# Mutating a minibinder against a bacterial deaminase-reductase domain protein

Target sequence: MGFMLFSDKGMARIRIVMAITLDGFLPKQEEKFMQWLMEEPRKGFPYWKEKASFQINELYGIIDLSDMIRRFSADCICQTIIHDKNSADYADGLFQYNLVDEMVLYTLPISYGKGFSLMDSIGKHHWQLRSFKLYPNGISRLVYEKRRM

Starting binder sequence: SKKKKARKLAAAYKEFIKFQKKKLRKLKRQLANGGKPDDEDDEDAVDLSPALLRTKIADVEEELGYLYEKLEFNQAVAAQ

Predicted starting complex, target first:
């Protein structure tokens, strides 16, 4: 019985939700596509906010976060949504410490040519595509889970 | 400041507690329904055995205990 309880619990999972241009940059807040993502209750960021157990941000240092997630089961989701440079910087720390278990990527049908890169933060990892959706406005949504060795 | 950070953390733990209480209510309803989920709109919902549901309920109750400890700590810091 004790072994089953320990093996069933696991640890809380960390999810990053972000929008990105076709060429890997942080979209501007005033983009109509970003406004759609921020406001759309079933398909955009509000959907993921509703599903997550806990929103995390810079108030939670990496050590404190690591201690907290060990207290919760694997179906508990701690999440941050990248919508500006500050949230991107926090997420970079999560990627750097290899804490990210799941990535939700909205690819906007625009390219900037230059800008604030989000791709530099992700690092070298293998990901498994879990789901894909294409929306009529040209946005695609990909859900990747990090592959474990 | 230390007090301002504690107030923000207390607010965050209150929201987490609210979410976990909602999860606990759903699990208890599913157990009362013989293991069948009663929310057809939740595409992640699956049938679960009563034994597994009782384990999940116990886990959420332990998690709530931890969250109340963190809430009380941060409320005390904010009140200093």
């Amino acid at each position: 019985m004790g072994f089953m309880l320990f093996s069933d619990k696991g640890m809380a999972r960390i999810r990053i939700v972000m929008a990105i241009t076709l060429d890997g940059f942080l979209p501007k807040q005033e983009e109509k596509f970003m406004q759609w993502l921020m406001e759309e209750p079933r398909k955009g960021f509000p959907y993921w906010k509703e599903k997550a157990s806990f929103q995390i941000n810079e108030l939670y240092g990496i050590i404190d976060l690591s201690d907290m997630i060990r207290r919760f089961s694997a179906d508990c989701i701690c999440q941050t949504i990248i919508h500006d440079k500050n949230s991107a910087d926090y997420a970079d720390g999560l990627f750097q410490y290899n804490l990210v278990d799941e990535m939700v990527l909205y690819t906007l049908p625009i390219s900037y040519g230059k800008g604030f890169s989000l791709m530099d933060s992700i690092g070298k990892h293998h990901w498994q595509l879990r789901s894909f959706k294409l929306y009529p406005n040209g946005i695609s949504r990909l859900v990747y889970e990090k592959r474990r060795m | 400041s230390k007090k301002k950070k504690a107030r923000k953390l207390a607010a965050a733990y209150k929201e987490f507690i609210k979410f976990q209480k909602k999860k606990l209510r759903k699990l208890k309803r599913q157990l009362a329904n013989g293991g069948k989920p009663d929310d057809e709109d939740d595409e992640d919902a699956v049938d679960l055995s009563p034994a597994l549901l009782r384990t999940k309920i116990a886990d959420v109750e332990e998690e709530l205990g931890y969250l109340y400890e963190k809430l009380e700590f941060n409320q005390a810091v904010a009140a200093q």

Our target was a bifunctional deaminase-reductase C-terminal domain-containing protein from Bacteroidales, and our binder had 80 residues. The site offered hydrophobic side chains, including the target's F54, L59, Y60, M68 and F72, along with its acidic D75. The binder's first helix ran from L59 across F54 to D75 on the target, while its second helix covered the target's M68, R71 and F72.

Every structure and every effect on binding here was predicted by computation, and none was measured. Each mutant was compared with the best design so far, which I'll call the parent.

## K8E and K23R

Bearing K8E and K23R, the binder was predicted to bind about as strongly as the parent. Position 8 still leaned on the target's L59 despite the charge reversal, and arginine at 23 preserved the salt bridge to the target's D75 while also resting against it. The binder's A12 lost contact with the target's F54. The parent stayed.

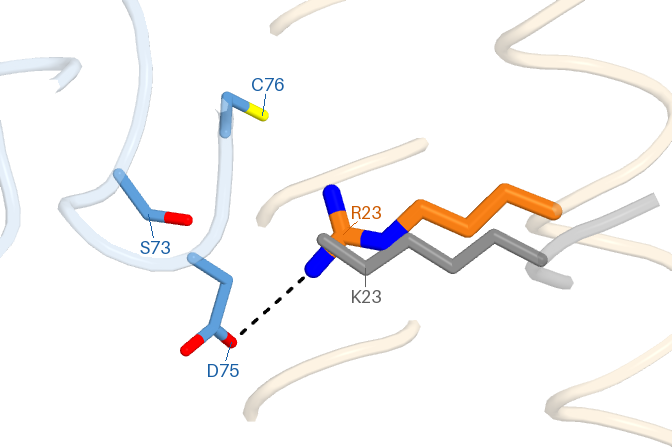
K23R beside the target's S73, D75 and C76, with the old side chain gray, the new one orange and target residues blue. The close-ups each come from a single predicted structure, whose polar contacts are dashed; the text goes by what most predictions agree on, which may be fewer bonds.

## L9Q and E43D

Let's talk about L9Q with E43D. The pair badly hurt predicted binding and was dropped. The binder's L9 had nestled against the target's L59 and Y60, whereas its loop residue E43 had no lasting partner. The mutant could not be placed reliably, so I can only infer that polar glutamine suited that greasy patch poorly.

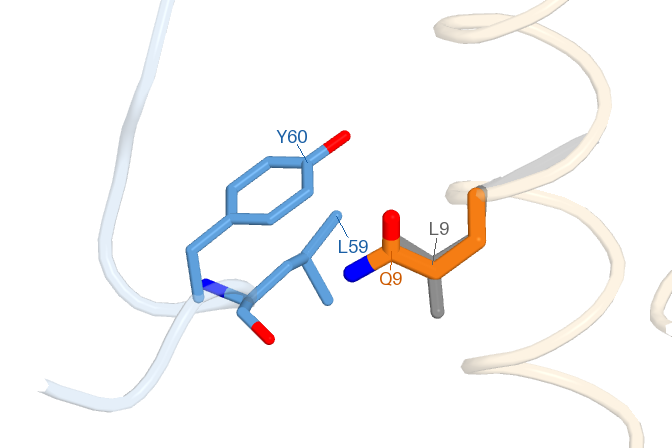
L9Q, laid onto the parent's pose, with the target's L59 and Y60.

## D42Q and L67F

Relative to the parent, the D42Q and L67F mutant was expected to bind far worse, and it was discarded. L67, on the binder's second helix, had sat against the target's F72; loop position 42 had made no regular contact. Phenylalanine may have been too bulky, but there was no trustworthy model of the complex to check.

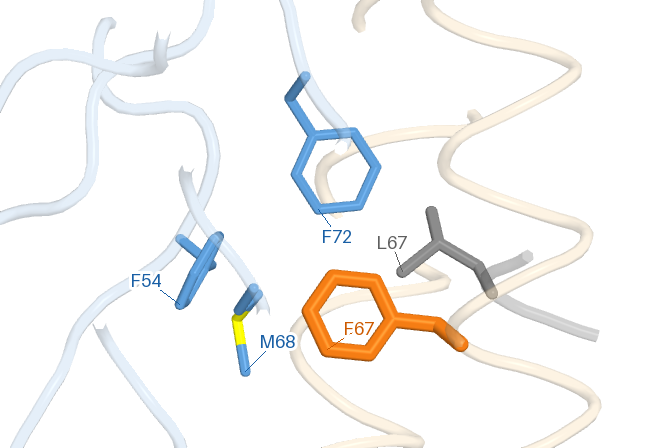
L67F with the target's F54, M68 and F72.

## K5L and K23R

The binder with K5L and K23R was a weaker predicted hit, so the parent remained. The two lysines had met the target's L59 and D75, respectively, and where their replacements lay was uncertain. Because K23R had been tolerated earlier, suspicion fell on K5L, though it was not tested alone.

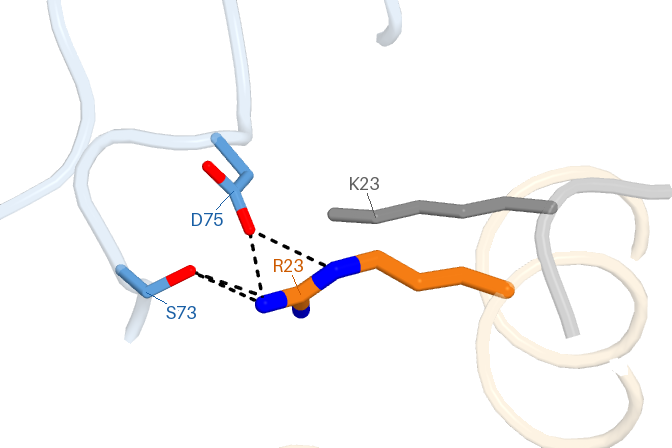
K23R with the target's S73 and D75.

## K22Q and E43R

The K22Q and E43R mutations severely compromised computed affinity and were not kept. Neither position, one in the first helix and one in the loop, had touched the target consistently, and the mutant had no dependable placement. The contacts did not explain this loss.

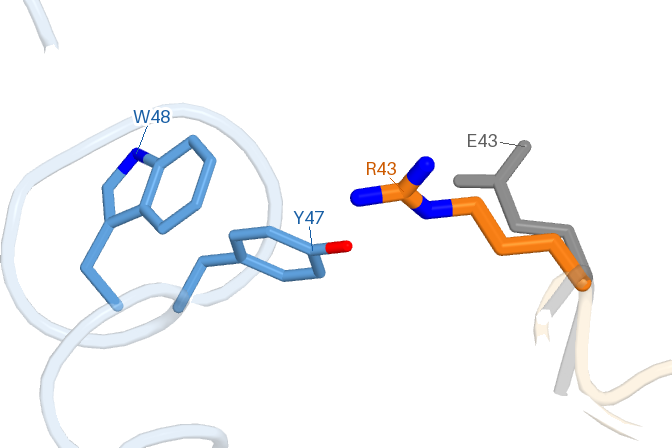
E43R, overlaid on the parent's pose, with the target's Y47 and W48.

## K23R and D59N

Introducing K23R and D59N raised predicted binding, giving us a new parent. The binder's R23 again lay against the target's D75 and paired with its charge, while N59, on the second helix, grazed the target's S73. Removing a negative charge near this acidic target loop may have helped, although neither mutation was isolated.

The first helix also traded contacts. Its F16 left the target's S53 and gained Q55 and Y60, and its Q20 took over from A12 and Y13 against the target's F54.

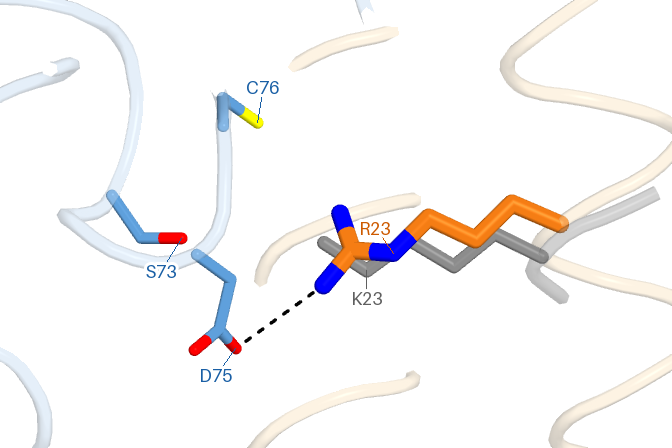
K23R with the target's S73, D75 and C76.

## K8R and Y13F

Carrying K8R and Y13F, the binder bound more strongly in the prediction, and both mutations were carried forward. R8 kept lysine's contact with the target's L59 and added a salt bridge to the neighboring E58. At binder position 13, tyrosine had only brushed the target's Y60, whereas phenylalanine settled against the target's M68.

Arginine's reach and a more hydrophobic ring were both plausible contributors. Meanwhile, the binder's F16 and Q20 let go of the target's Q55 and F54, respectively.

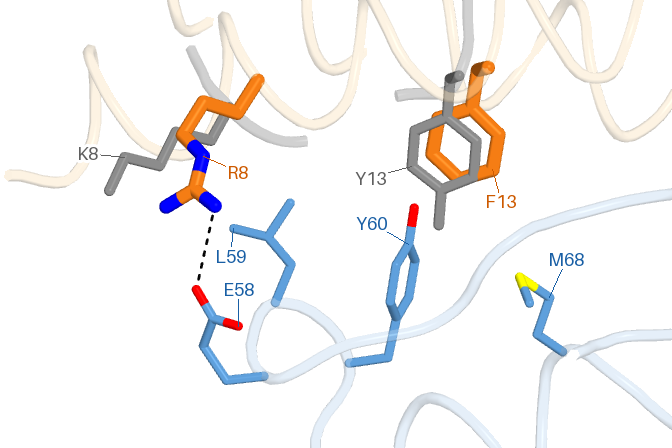
K8R and Y13F with the target's E58, L59, Y60 and M68.

## K5V and L67W

Now consider K5V with L67W. Modelled binding fell sharply, and the parent stood. The binder's K5 had only skimmed the target's L59, while its L67 had rested on the target's F72. No reliable arrangement emerged, but this second loss with an aromatic residue at 67 suggested limited room there.

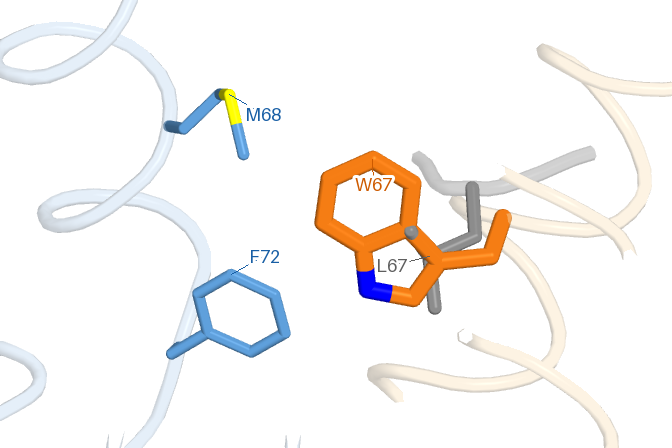
L67W with the target's M68 and F72.

## A12F and Y66F

Compared with the parent, the A12F and Y66F mutant was predicted to bind far worse and was set aside. The binder's A12 had touched the target's F54, and the larger F12 reached Y60 and M68 as well. Binder position 66 kept the target's R71 and F72 but lost M68.

Notice that the binder's loop gained contacts with the target's R42 and Y47, yet its R8 and R23 both lost their salt bridges. A bulky ring at 12 may have disturbed the seating of the first helix, though the missing hydroxyl at 66 could also have mattered.

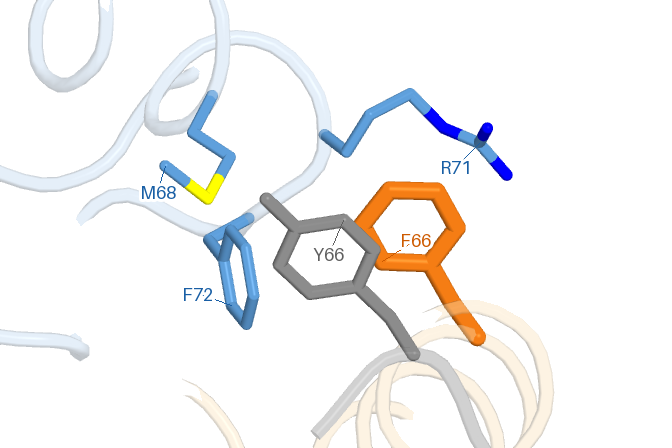
Y66F with the target's M68, R71 and F72.

## R8F and F16S

With R8F and F16S, the binder was a weaker computed hit and was not retained. F8 still met the target's L59 but could not form the salt bridge to E58. The binder's F16 had spanned the target's S53, F54, F72 and C76; serine offered just a hydrogen bond to the target's Q55 backbone.

The binder shifted, its F13 moving from the target's M68 to Y60, and its F19 from A52 and S53 to K49 and E50. It had probably lost useful anchoring.

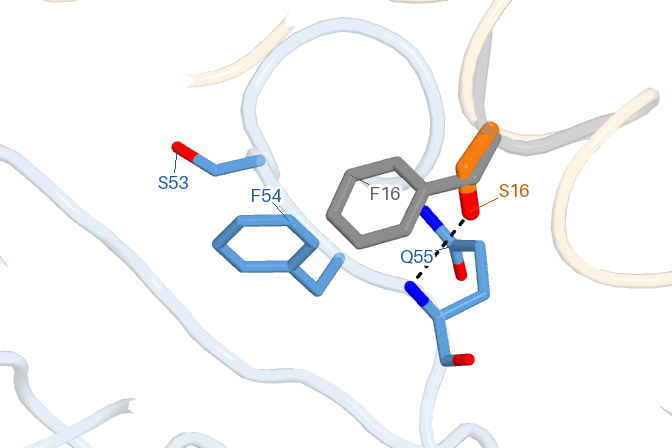
F16S, with the parent laid onto the new pose, beside the target's S53, F54 and Q55.

## F16L and L67Q

Together, F16L and L67Q greatly reduced predicted affinity, leaving the parent in place. Both original side chains had touched the target's F72, one from each helix. Shrinking one and making the other polar may have undone that hydrophobic cluster, although the mutant's position was too uncertain to tell.

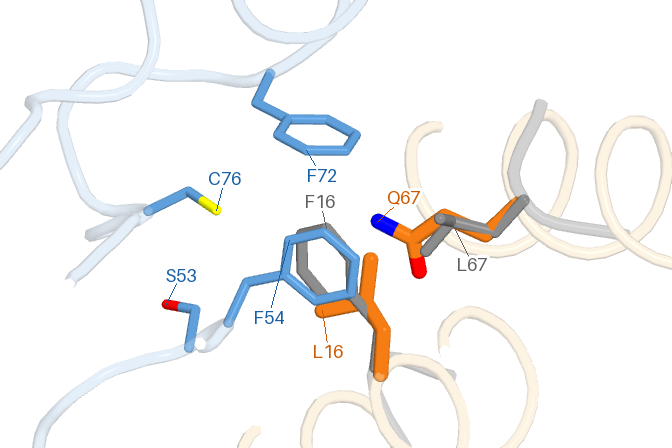
F16L and L67Q with the target's S53, F54, F72 and C76.

## A12S and K70Q

Introducing A12S and K70Q improved modelled binding, and this mutant became the parent. Where alanine had touched the target's F54, serine lay against the target's Y60 and hydrogen-bonded to it. The binder's F13 gained contact with that same tyrosine. Position 70, on the second helix, had no consistent partner before or after, making the small polar serine the likelier, though unproven, contributor.

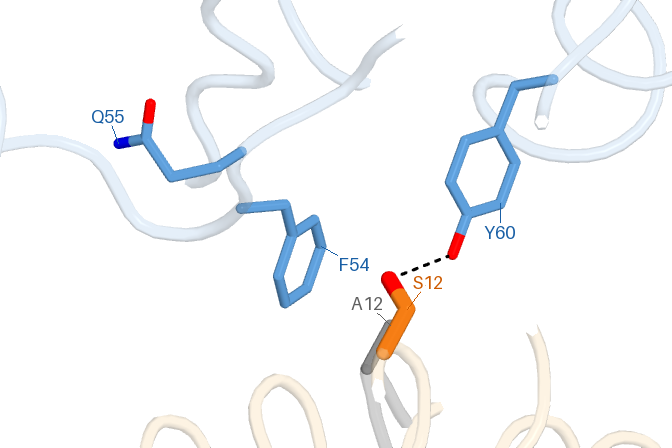
A12S with the target's F54, Q55 and Y60.

## P50I and E61I

Bearing P50I and E61I, the binder was expected to bind with essentially unchanged strength. Neither of these second-helix positions engaged the target steadily, before or after, so the isoleucines presumably had nothing to grip. The parent was kept.

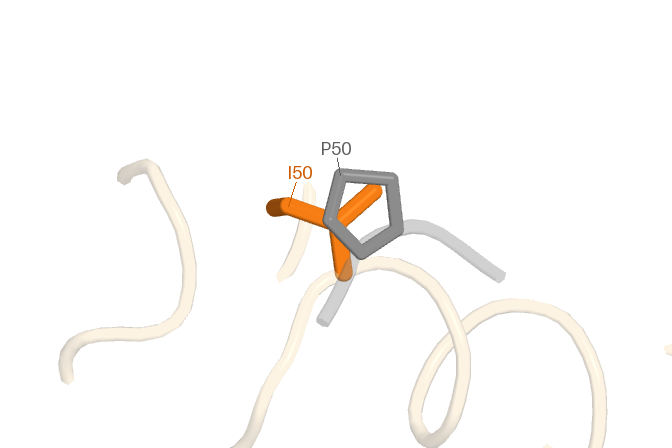
P50I, with no target residue close enough to draw.

## F16I and F19S

Let's turn to F16I with F19S. They hurt predicted binding and were dropped. In this parent, F16 lay across the target's F54, Q55 and Y60, but isoleucine reached only F54. The binder's F19 had covered the target's A52 and S53, and serine instead hydrogen-bonded to the S53 backbone. That bond, plus closer contact between binder N59 and target S73, apparently could not replace two broad rings.

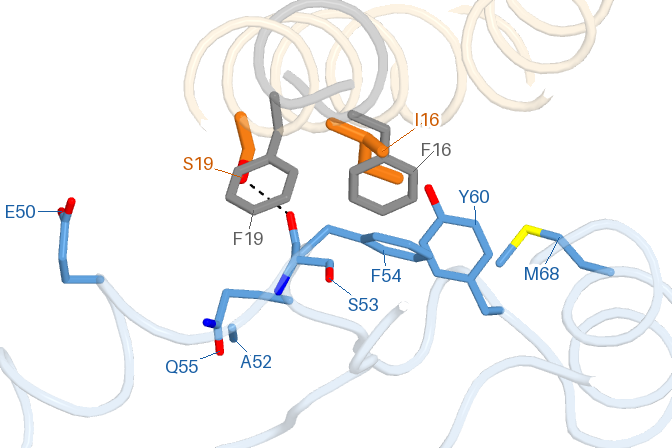
F16I and F19S with the target's E50, A52, S53, F54, Q55, Y60 and M68.

## F13L and F19L

Relative to the parent, the F13L and F19L mutant probably bound worse, according to the prediction, and it was discarded. The binder's F13 had pressed against the target's Y60 and M68, whereas leucine scarcely reached Y60. At 19, firm contact with the target's A52 and S53 became a light touch on those and F54. The binder's R23 also fitted less closely against the target's D75. Hydrophobicity without the rings' reach seemed insufficient.

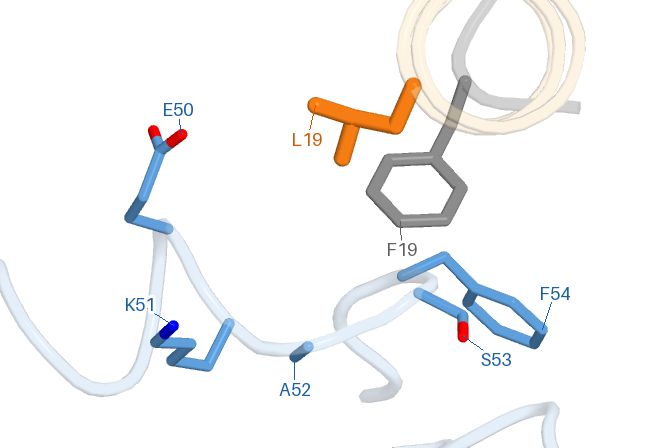
F19L with the target's E50, K51, A52, S53 and F54.

## R8Y and R23V

The binder with R8Y and R23V was a weaker predicted hit, so the parent stayed. Tyrosine kept the target's L59 but gave up the salt bridge to E58, and short, uncharged valine lost the target's D75 altogether. The binder's L9, S12 and F13 also lost some contact with the target's L59 and Y60. The charge pairs may have helped to hold the intervening helix down.

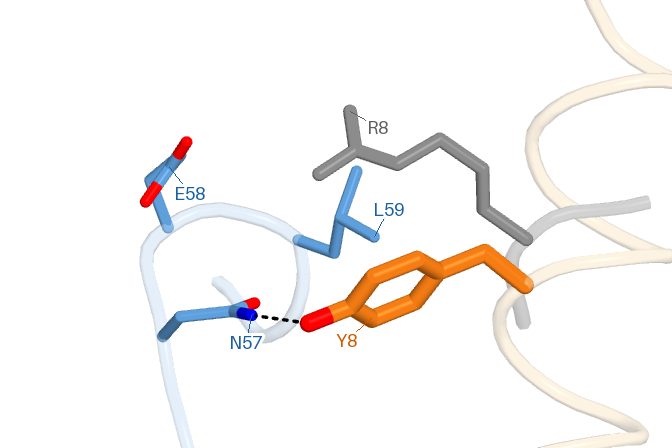
R8Y with the target's N57, E58 and L59.

## N59D and E63N

The N59D and E63N mutations cut computed affinity steeply and were rejected. Restoring aspartate at 59 removed faint contacts with the target's K9 and S73. At 63, the shorter asparagine still touched the target's F72 but lost glutamate's hydrogen bond to the S73 backbone. Either could have loosened the interface more widely: the binder's F13 left the target's Y60 and M68, and its D44 lost a salt bridge to the target's K51.

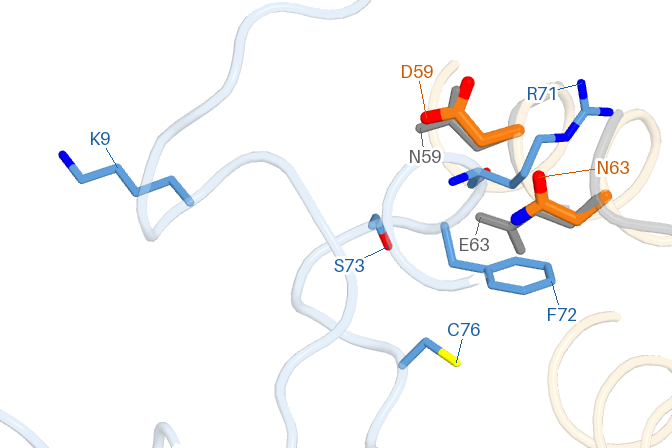
E63N and N59D with the target's K9, R71, F72, S73 and C76.

## F16Y and Y66T

Introducing F16Y and Y66T lowered predicted binding by a wide margin, and neither was kept. The binder's Y66 had covered the target's M68, R71 and F72; threonine merely brushed the target's F6. The new Y16 kept the target's F54 but exchanged Q55 and Y60 for S53, F72 and C76, hydrogen-bonding to S73 and the C76 backbone.

The whole binder moved, with its R8 abandoning the target's E58 and L59 for D64. The new hydrogen bonds seemingly did not make up for the lost fit.

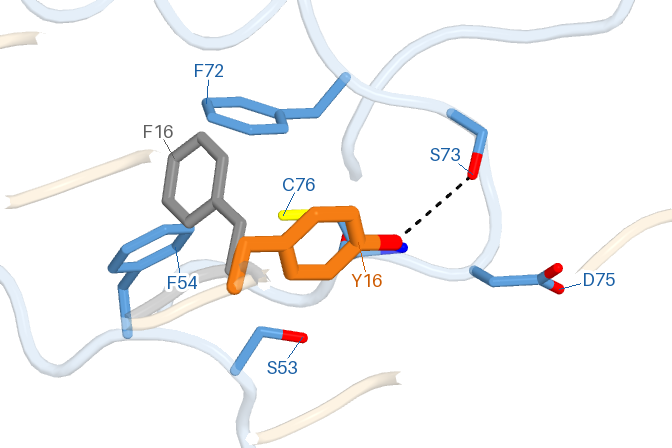
F16Y, with the parent laid onto the new pose, beside the target's S53, F54, F72, S73, D75 and C76.

## K8R, A12S, Y13F, K23R, D59N and K70Q together

The best design carried these six mutations. It was predicted to bind far better than the starting binder, with a confidently modelled interface.

Final binder sequence: SKKKKARRLAASFKEFIKFQKKRLRKLKRQLANGGKPDDEDDEDAVDLSPALLRTKIANVEEELGYLYEQLEFNQAVAAQ

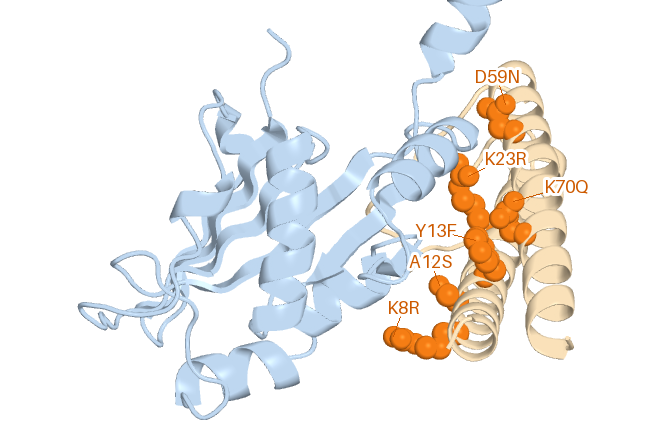
The whole final complex, with the target pale blue, the binder pale orange and side chains that differ from the start as orange spheres.

So what did this target want? Mutations came in pairs, so preferences at single positions remain inferences. On the binder's first helix, the predictions favored arginines at 8 and 23, paired with the target's E58 and D75. Between them, they favored leucine at 9 against the target's L59 and Y60, and a small hydrogen-bonding serine at 12 beside that tyrosine. Phenylalanines at 13, 16 and 19 covered the target's Y60, M68 and the stretch from A52 to Q55.

On the second helix, the predictions favored neutral asparagine at 59, glutamate at 63 reaching the target's S73 backbone, and tyrosine at 66 with leucine at 67 around the target's F72. The binder's D44 and K56 formed salt bridges with the target's K51 and D75, but were never varied.

The predictions argued against bulky rings at 12 or 67, glutamine at 9 or 67, trimming the interface aromatics, and removing the charges at 8 and 23. Mutants altered at binder positions 5, 42 or 43 also fared poorly, despite little contact there. Overall, the predictions favored a closely fitted hydrophobic center flanked by salt bridges.